# Replacements in a Minibinder against an Archaeal Roadblock/LAMTOR2 Domain Protein

The target was a Roadblock/LAMTOR2 domain-containing protein from Archaea.

Target sequence: MDKKKKYYIEISKKLQELLTKSEEIEKVLVADLTGQLVGSAGCEKEDEDKTRMLAATFSAIIAAVRSAGAEGDLGDSDSIYVRYDDGIVHISRIGEKGVLAIITTTNANIGAIRLLADRYRKRLAESVKLLADQMETLYFEDKVEENILNL

Starting design, a 94-residue minibinder: MLRVRISVWRDEDGRPRQILVAITDPRGDLLAQLFASREDPNDPDARFTLRIFIIREPGRLVFQAEKLEGLSLDEVKRRIREFVREFIREWERQ

The two are predicted to dock like this:
Amino acid sequence: MDKKKKYYIEISKKLQELLTKSEEIEKVLVADLTGQLVGSAGCEKEDEDKTRMLAATFSAIIAAVRSAGAEGDLGDSDSIYVRYDDGIVHISRIGEKGVLAIITTTNANIGAIRLLADRYRKRLAESVKLLADQMETLYFEDKVEENILNL
Amino acid sequence: MLRVRISVWRDEDGRPRQILVAITDPRGDLLAQLFASREDPNDPDARFTLRIFIIREPGRLVFQAEKLEGLSLDEVKRRIREFVREFIREWERQ
Repeated sequence: MDKKKKYYIEISKKLQELLTKSEEIEKVLVADLTGQLVGSAGCEKEDEDKTRMLAATFSAIIAAVRSAGAEGDLGDSDSIYVRYDDGIVHISRIGEKGVLAIITTTNANIGAIRLLADRYRKRLAESVKLLADQMETLYFEDKVEENILNL
Repeated sequence: MLRVRISVWRDEDGRPRQILVAITDPRGDLLAQLFASREDPNDPDARFTLRIFIIREPGRLVFQAEKLEGLSLDEVKRRIREFVREFIREWERQ
């Protein structure tokens, strides 16, 4: 899959660039809309299971925020941020196919992080869309049972 | 018709380490997500934590998260199977 490898490399390169744009940025990750991790930077190898769990979780969060906005007739939501005791996460949509999460220290300037997120979600949009379109494997109910048994 | 994606990450011996199950509507919007992860990634016999996130049910917005700890792999498989079957049936009834 030379095309998939090309898009993974492009995404990884852009995430490494984003990681360097501010000292307060500790980790960045991209997931598709189902929560499957597509790329990350600033994440240690021993933390890859945690990184996948975060990708799944943040994708579910942005999906919930979109659904709430639709219920309230507020139009589309492109982003959300959450301030925790020990950090900030900024989560934004990458077009219709992906999610960008930027994880920072608590002292990050959220306005600056928002501008970086907006810039990079646009720069990532083509690669993420093309990769997601090639990775879309969906199971219907009868195939689901078979695939669960083969776990 | 709902769509289901299953993704599995395995250890060196081919045993599941993490499992992602996502249920989407025909437009690709996420309706529910299940994520199972080995509690100790370095122990191939470790139990799993299963996280279940429900975003929508038929006719209503939900925002429900559930965490089940200490599951064997067989328990994870059974719970995923039961959840997906019942979730799809609820959507088909509307």

All structures and binding outcomes reported here are computed, the outcomes resting on how well each interface was modelled; none was measured.

## 1. Phe35→Asp

The first variant replaced Phe35, on the binder's third strand, with Asp. In the parent, here the starting design, the phenyl ring packed against the target's Arg52, Met53 and Ala56. Introduced into this binder, Phe35→Asp was predicted to be a severe setback for binding, and the parent was retained. Asp35 made only marginal contact with the same three residues, and contacts from the binder's Val8 and Gln18 to the target's Leu151 and Asp49 were also lost. The likely reason is that a small, charged side chain could not replace the broad nonpolar surface of the ring.

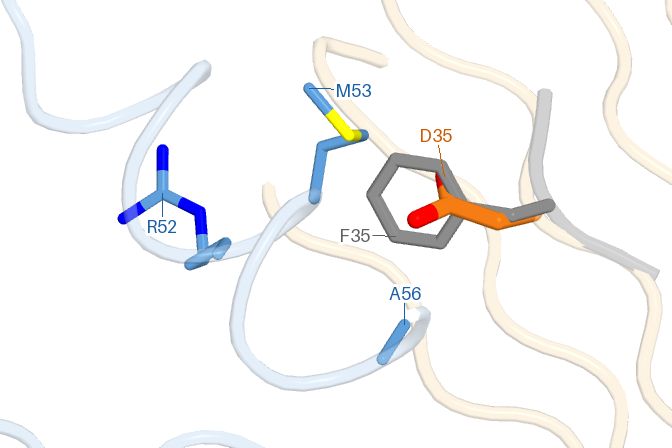
Close-up of Phe35→Asp, with the old side chain in gray, the new one in orange and the target's Arg52, Met53 and Ala56 in blue. Dashes in these pictures mark polar contacts in a single prediction; the text counts only contacts that most of the models share.

## 2. Gln18→His/Arg56→Gln/Glu92→Arg

Three binder residues were replaced together. Gln18, on the second strand, hydrogen-bonded to the backbone of the target's Asp49 and to Arg52, and packed on both. Arg56, in a loop, hydrogen-bonded to the target's Ser67 and formed a salt bridge with Glu71. Glu92, near the end of the helix, had no steady contact. The variant was predicted to bind less tightly than the parent, which was kept. His18 still packed on Asp49 and Arg52 but hydrogen-bonded only to Asp49, while Gln56 lost both polar contacts. Arg92 gained a salt bridge with the target's Glu141, which evidently did not compensate. The loss cannot be assigned to one replacement.

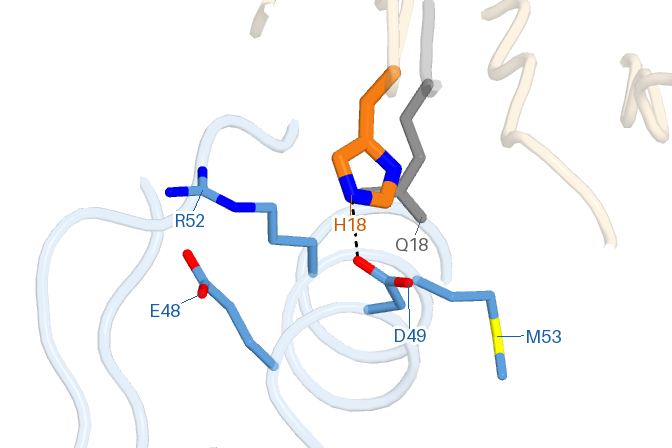
Close-up of Gln18→His with the target's Glu48, Asp49, Arg52 and Met53.

## 3. Gln18→Glu

This variant changed Gln18 alone, replacing its neutral amide with a carboxylate of similar size. The parent's Gln18 bonded to the Asp49 backbone and to Arg52 of the target. Against the target, the Glu18 form was predicted to perform worse than the parent, and it was not carried forward. Glu18 gained a salt bridge with Arg52 and still packed on both residues, but it placed a negative charge close to Asp49 and lost the hydrogen bond to that residue's backbone. Repulsion between the like charges probably outweighed the new attraction.

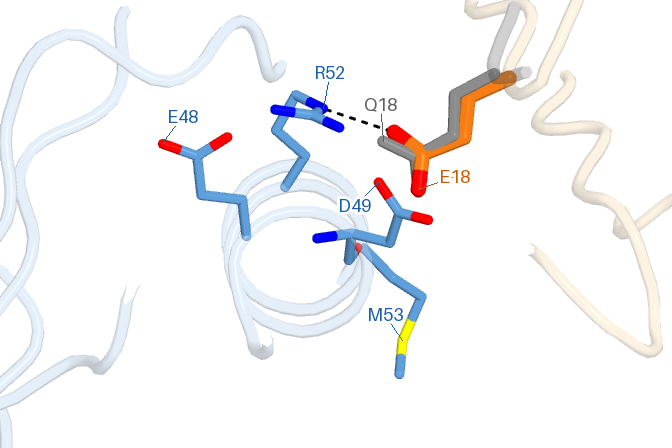
Close-up of Gln18→Glu with the target's Glu48, Asp49, Arg52 and Met53.

## 4. Arg3→Leu

Arg3 lay on the binder's first strand, where it only grazed the target's Leu138 and Tyr139. Its replacement by Leu exchanged a long, charged side chain for a shorter, nonpolar one. The change appeared inconsequential for predicted binding, and the parent stayed in place. Leu3 packed on the target's Thr137 and Tyr139, a modest nonpolar gain that may have been offset by the loss of the charged group.

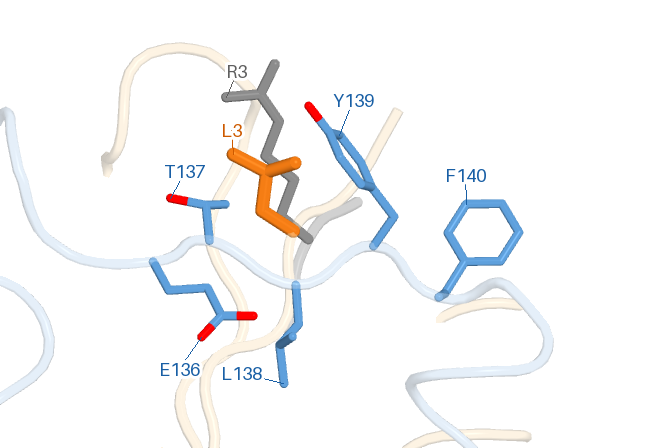
Close-up of Arg3→Leu with the target's Glu136, Thr137, Leu138, Tyr139 and Phe140.

## 5. Arg3→Ile/Val4→Glu/Arg56→Leu

Here Arg3 was replaced again, alongside its neighbor Val4, which packed on the target's Val144, and the loop residue Arg56, which contacted Ser67 and Glu71. The combined effect on predicted binding was neutral relative to the parent, which was retained. Ile3 and Leu56 made no steady contact. Glu4, however, formed a salt bridge with the target's Lys143 and hydrogen-bonded to the backbone of Val144. These new polar contacts may have balanced those given up at Arg56, although the three effects were not separated.

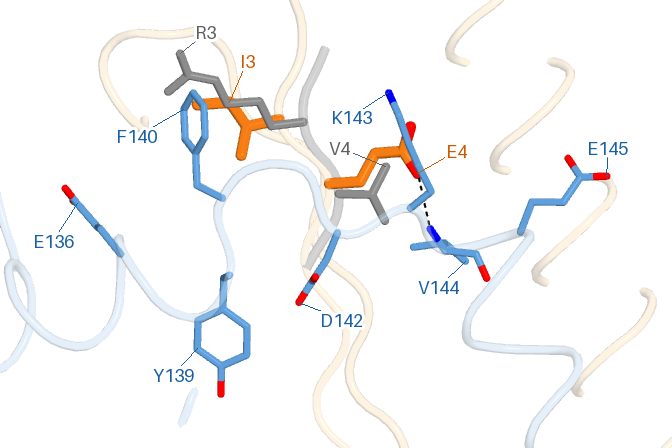
Close-up of Arg3→Ile and Val4→Glu with the target's Glu136, Tyr139, Phe140, Asp142, Lys143, Val144 and Glu145.

## 6. Arg3→Leu/Val4→Glu/Arg56→Asn

A related variant kept Glu at position 4 but placed Leu at position 3 and Asn at position 56. The parent residues were again Arg3, with its marginal contacts, Val4 against Val144, and Arg56 bound to Ser67 and Glu71. No change in binding was predicted, and the parent was kept. Glu4 packed on the target's Lys143 and Val144 and hydrogen-bonded to the Val144 backbone. Asn56 retained the hydrogen bond to Ser67 but not the salt bridge with Glu71. As before, gains at one site may have offset losses at another.

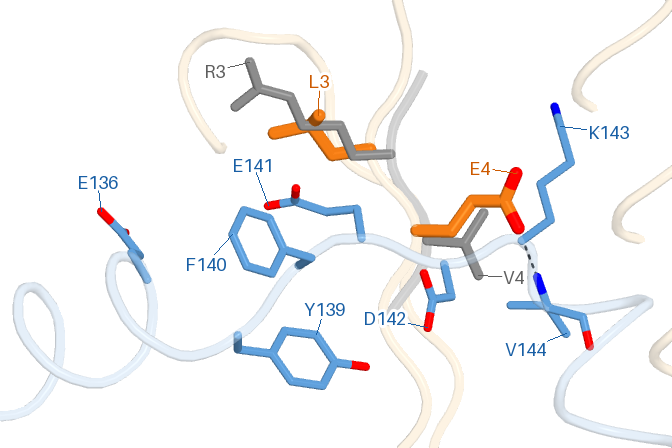
Close-up of Arg3→Leu and Val4→Glu with the target's Glu136, Tyr139, Phe140, Glu141, Asp142, Lys143 and Val144.

## 7. Ile6→Trp/Gln18→Arg/Phe53→Leu

This variant enlarged Ile6 on the first strand, gave position 18 a positive charge and removed the ring of Phe53 on the fourth strand. In the parent, Ile6 lightly touched the target's Val144, Asn147, Ile148 and Leu151, Gln18 held Asp49 and Arg52, and Phe53 packed on Ala60. The triple replacement was predicted to be a severe setback for binding, and the parent remained. The model gave no trustworthy placement of this variant on the target, so its new contacts cannot be read. Trp6 may have been too bulky, and Arg18 may have been repelled by Arg52, but neither possibility was isolated.

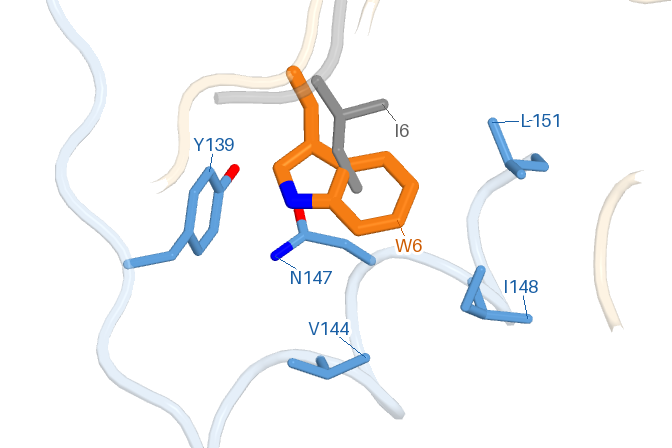
Close-up of Ile6→Trp with the target's Tyr139, Val144, Asn147, Ile148 and Leu151.

## 8. Lys77→Gln

Lys77, on the binder's helix, packed against the target's Leu151. Gln shortened the side chain and removed its charge. The variant was predicted to bind on a par with the parent, which was not replaced. Gln77 kept the packing and added a hydrogen bond to the backbone of Leu151, while the salt bridge between the binder's Arg81 and the target's Glu145 disappeared. The gain and the loss may have canceled.

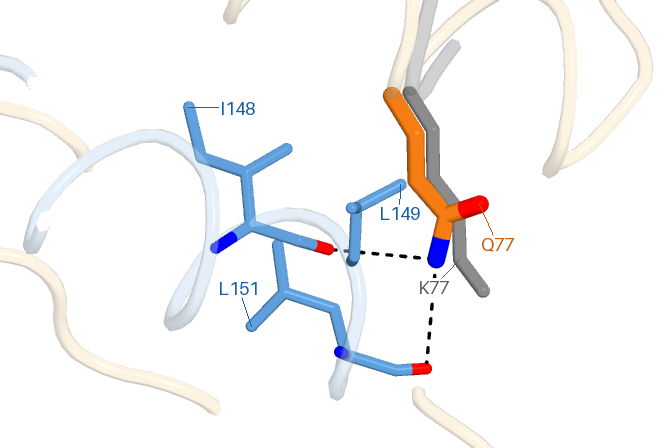
Close-up of Lys77→Gln with the target's Ile148, Leu149 and Leu151.

## 9. Glu66→Arg

Glu66, on the binder's fifth strand, made no steady contact with the target. Its replacement by Arg reversed the charge at that position. Against the target, the Arg66 form was predicted to perform better than the parent, and it became the new parent. The binder's Arg66 did not touch the target either; the only recorded gain was packing of the binder's Ile6 on the target's Ile148. The contacts do not adequately explain the improvement.

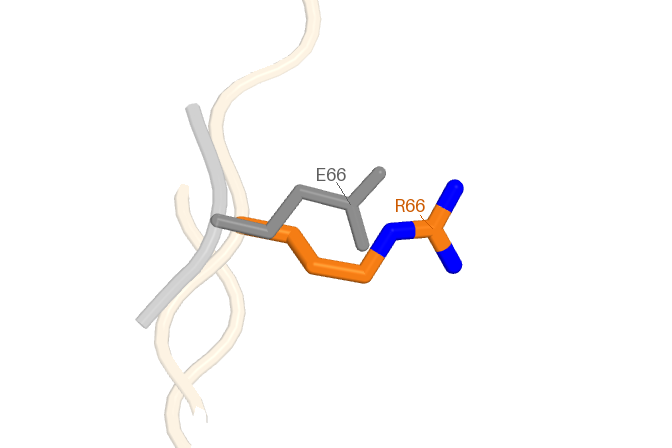
Close-up of Glu66→Arg, with no target residue close enough to be drawn.

## 10. Arg81→Lys

With Arg66 now in the parent, the next variant altered Arg81 on the helix, which packed on the target's Glu145 and Ile148 and formed a salt bridge with Glu145. Lys preserved the positive charge. The replacement appeared inconsequential for predicted binding, and the parent was unchanged. Lys81 kept the packing on both residues but not the salt bridge, suggesting that this ionic contact contributed little on its own.

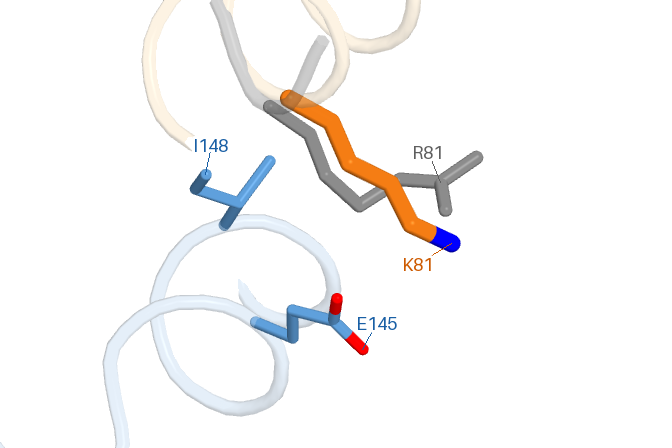
Close-up of Arg81→Lys with the target's Glu145 and Ile148.

## 11. Pro58→Gly

Pro58 lay in a binder loop without steady contact with the target. Gly removed its ring and allowed the backbone more freedom. The effect on predicted binding was neutral, and the parent was retained. Gly58 also made no steady contact, consistent with a position outside the interface.

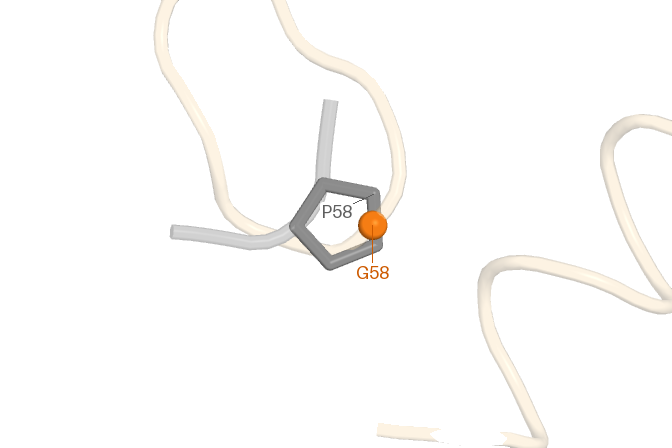
Close-up of Pro58→Gly, with no target residue close enough to be drawn.

## 12. Asp29→Gln

Asp29, a loop residue of the binder, formed a salt bridge with the target's Arg66. Gln removed the negative charge. Predicted binding neither rose nor fell, and the parent stayed as it was. Gln29 made no steady contact, and the binder's Arg5 lost a hydrogen bond to the backbone of the target's Glu136. The salt bridge was probably peripheral and worth little.

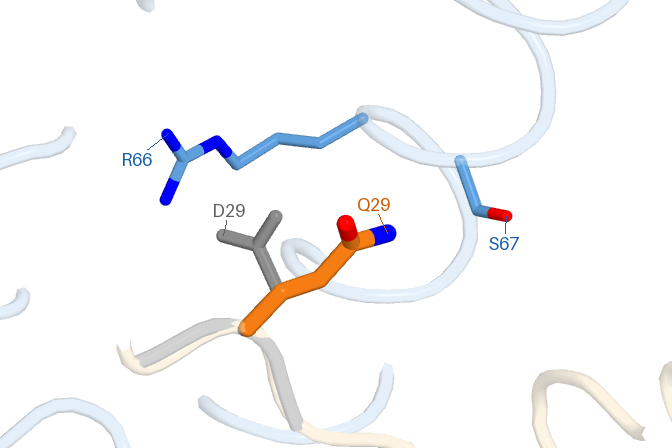
Close-up of Asp29→Gln with the target's Arg66 and Ser67.

## 13. Arg5→Lys/Ser7→Val/Leu61→Phe

Two first-strand residues and one loop residue were replaced together. Arg5 formed a salt bridge with the target's Asp32 and hydrogen bonds to Thr34, Gln36 and the Glu136 backbone; Ser7 hydrogen-bonded to Gln36; and Leu61 packed on Ser67 and Ala68. Introduced into this binder, the combination was predicted to be an improvement for binding, and it became the new parent. Lys5 kept the salt bridge and the bonds to Thr34 and Gln36, Val7 packed on Gln36, and Phe61 extended its packing to Ala64. Greater nonpolar contact may have helped, but the individual contributions remain unknown.

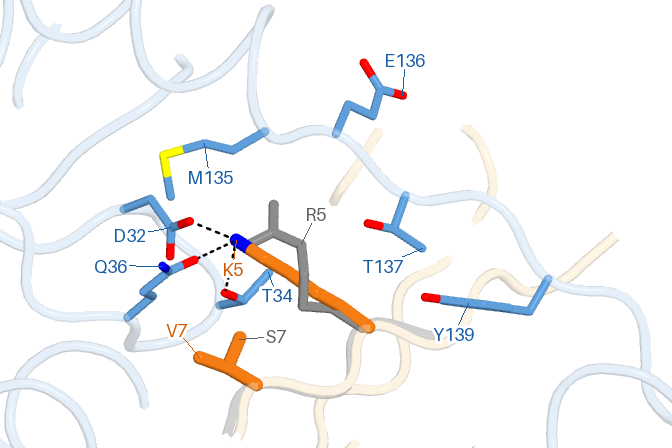
Close-up of Arg5→Lys and Ser7→Val with the target's Asp32, Thr34, Gln36, Met135, Glu136, Thr137 and Tyr139.

## 14. Leu73→Phe

In the updated parent, Leu73 on the helix had no steady contact with the target. Phe offered a larger, aromatic side chain. The variant was predicted to bind about as tightly as the parent, which was kept. Phe73 reached the target's Leu151 and packed on it, but a single added contact at this edge was apparently not enough to matter.

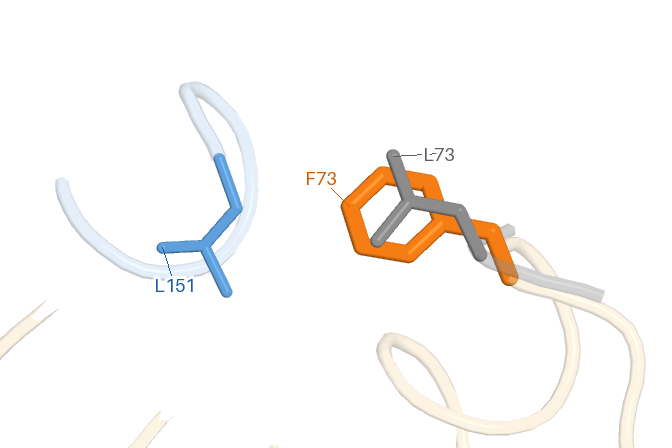
Close-up of Leu73→Phe with the target's Leu151.

## 15. Asn42→Arg

Asn42 occupied a binder loop away from the target, and Arg introduced a long, positively charged side chain there. Against the target, the Arg42 form was predicted to perform on a par with the parent, so the parent was retained. Arg42 made no steady contact. Small shifts elsewhere, including new packing by the binder's Arg3 and the loss of Leu30's contact with the target's Ala60, produced no net effect.

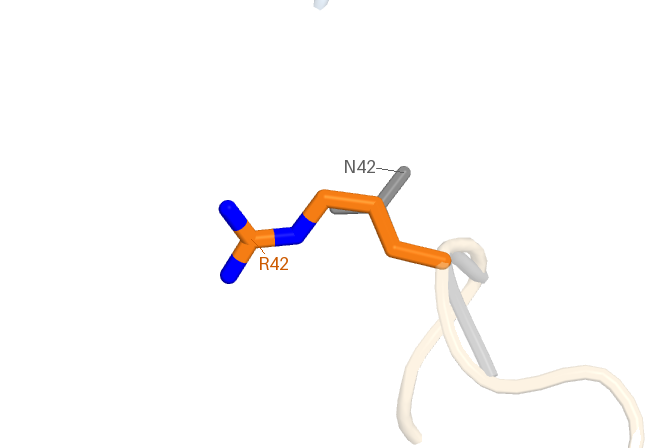
Close-up of Asn42→Arg, with no target residue close enough to be drawn.

## 16. Gln18→Thr/Ile19→Leu/Leu30→Val

This variant shortened Gln18, exchanged Ile19 for its isomer Leu and trimmed Leu30 in a loop. In the parent, Gln18 bonded to the Asp49 backbone and Arg52, Ile19 packed on Leu151, and Leu30 packed on Ala60 and Ala63 of the target. The combination appeared detrimental to predicted binding, and the parent was kept. Thr18 packed only on Asp49, and Val30 moved its contact to Thr34, whereas Leu19 still packed on Leu151. Shorter side chains at positions 18 and 30 probably cost contact, though their shares cannot be separated.

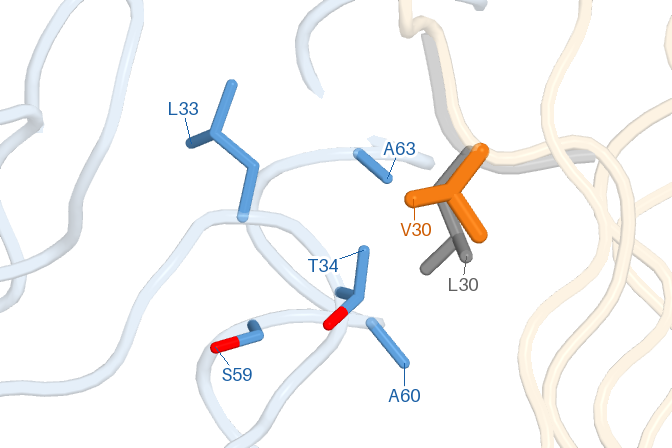
Close-up of Leu30→Val with the target's Leu33, Thr34, Ser59, Ala60 and Ala63.

## Final design

The best design overall was the parent established by Arg5→Lys/Ser7→Val/Leu61→Phe, which also carried Glu66→Arg. It was predicted to bind better than the starting design.

Final design: MLRVKIVVWRDEDGRPRQILVAITDPRGDLLAQLFASREDPNDPDARFTLRIFIIREPGRFVFQARKLEGLSLDEVKRRIREFVREFIREWERQ

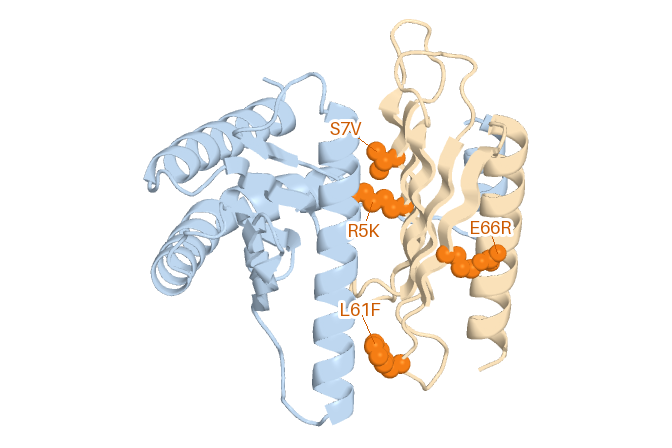
The whole final complex, with the target in pale blue, the binder in pale orange and the side chains that differ from the start as orange spheres.

## What this target wants from a binder

The predictions favor a large nonpolar side chain at binder position 35, where Phe covers the target's Arg52, Met53 and Ala56; Asp there was strongly disfavored. At position 18 they favor Gln, a neutral side chain long enough to reach both the Asp49 backbone and Arg52. Glu alone was worse, and His, Arg and Thr each appeared only in combinations that lost ground. A negative charge facing Asp49 is best avoided.

Nonpolar side chains also suit the target's alanine-rich helical surface, where the final design places Leu30, Phe53, Phe61 and Phe63, and its C-terminal Ile148 and Leu151, met by Ile80, Val8 and Ile19. Positive charge suits position 5, opposite Asp32, where both Arg and Lys kept the salt bridge. The benefits of Lys5, Val7 and Phe61 were predicted only jointly, and that of Arg66 remains unexplained by contacts.

Positions 3, 29, 42, 58, 73, 77 and 81 tolerated the single replacements tried, so isolated contacts at the edge appear to be poor places to seek gains.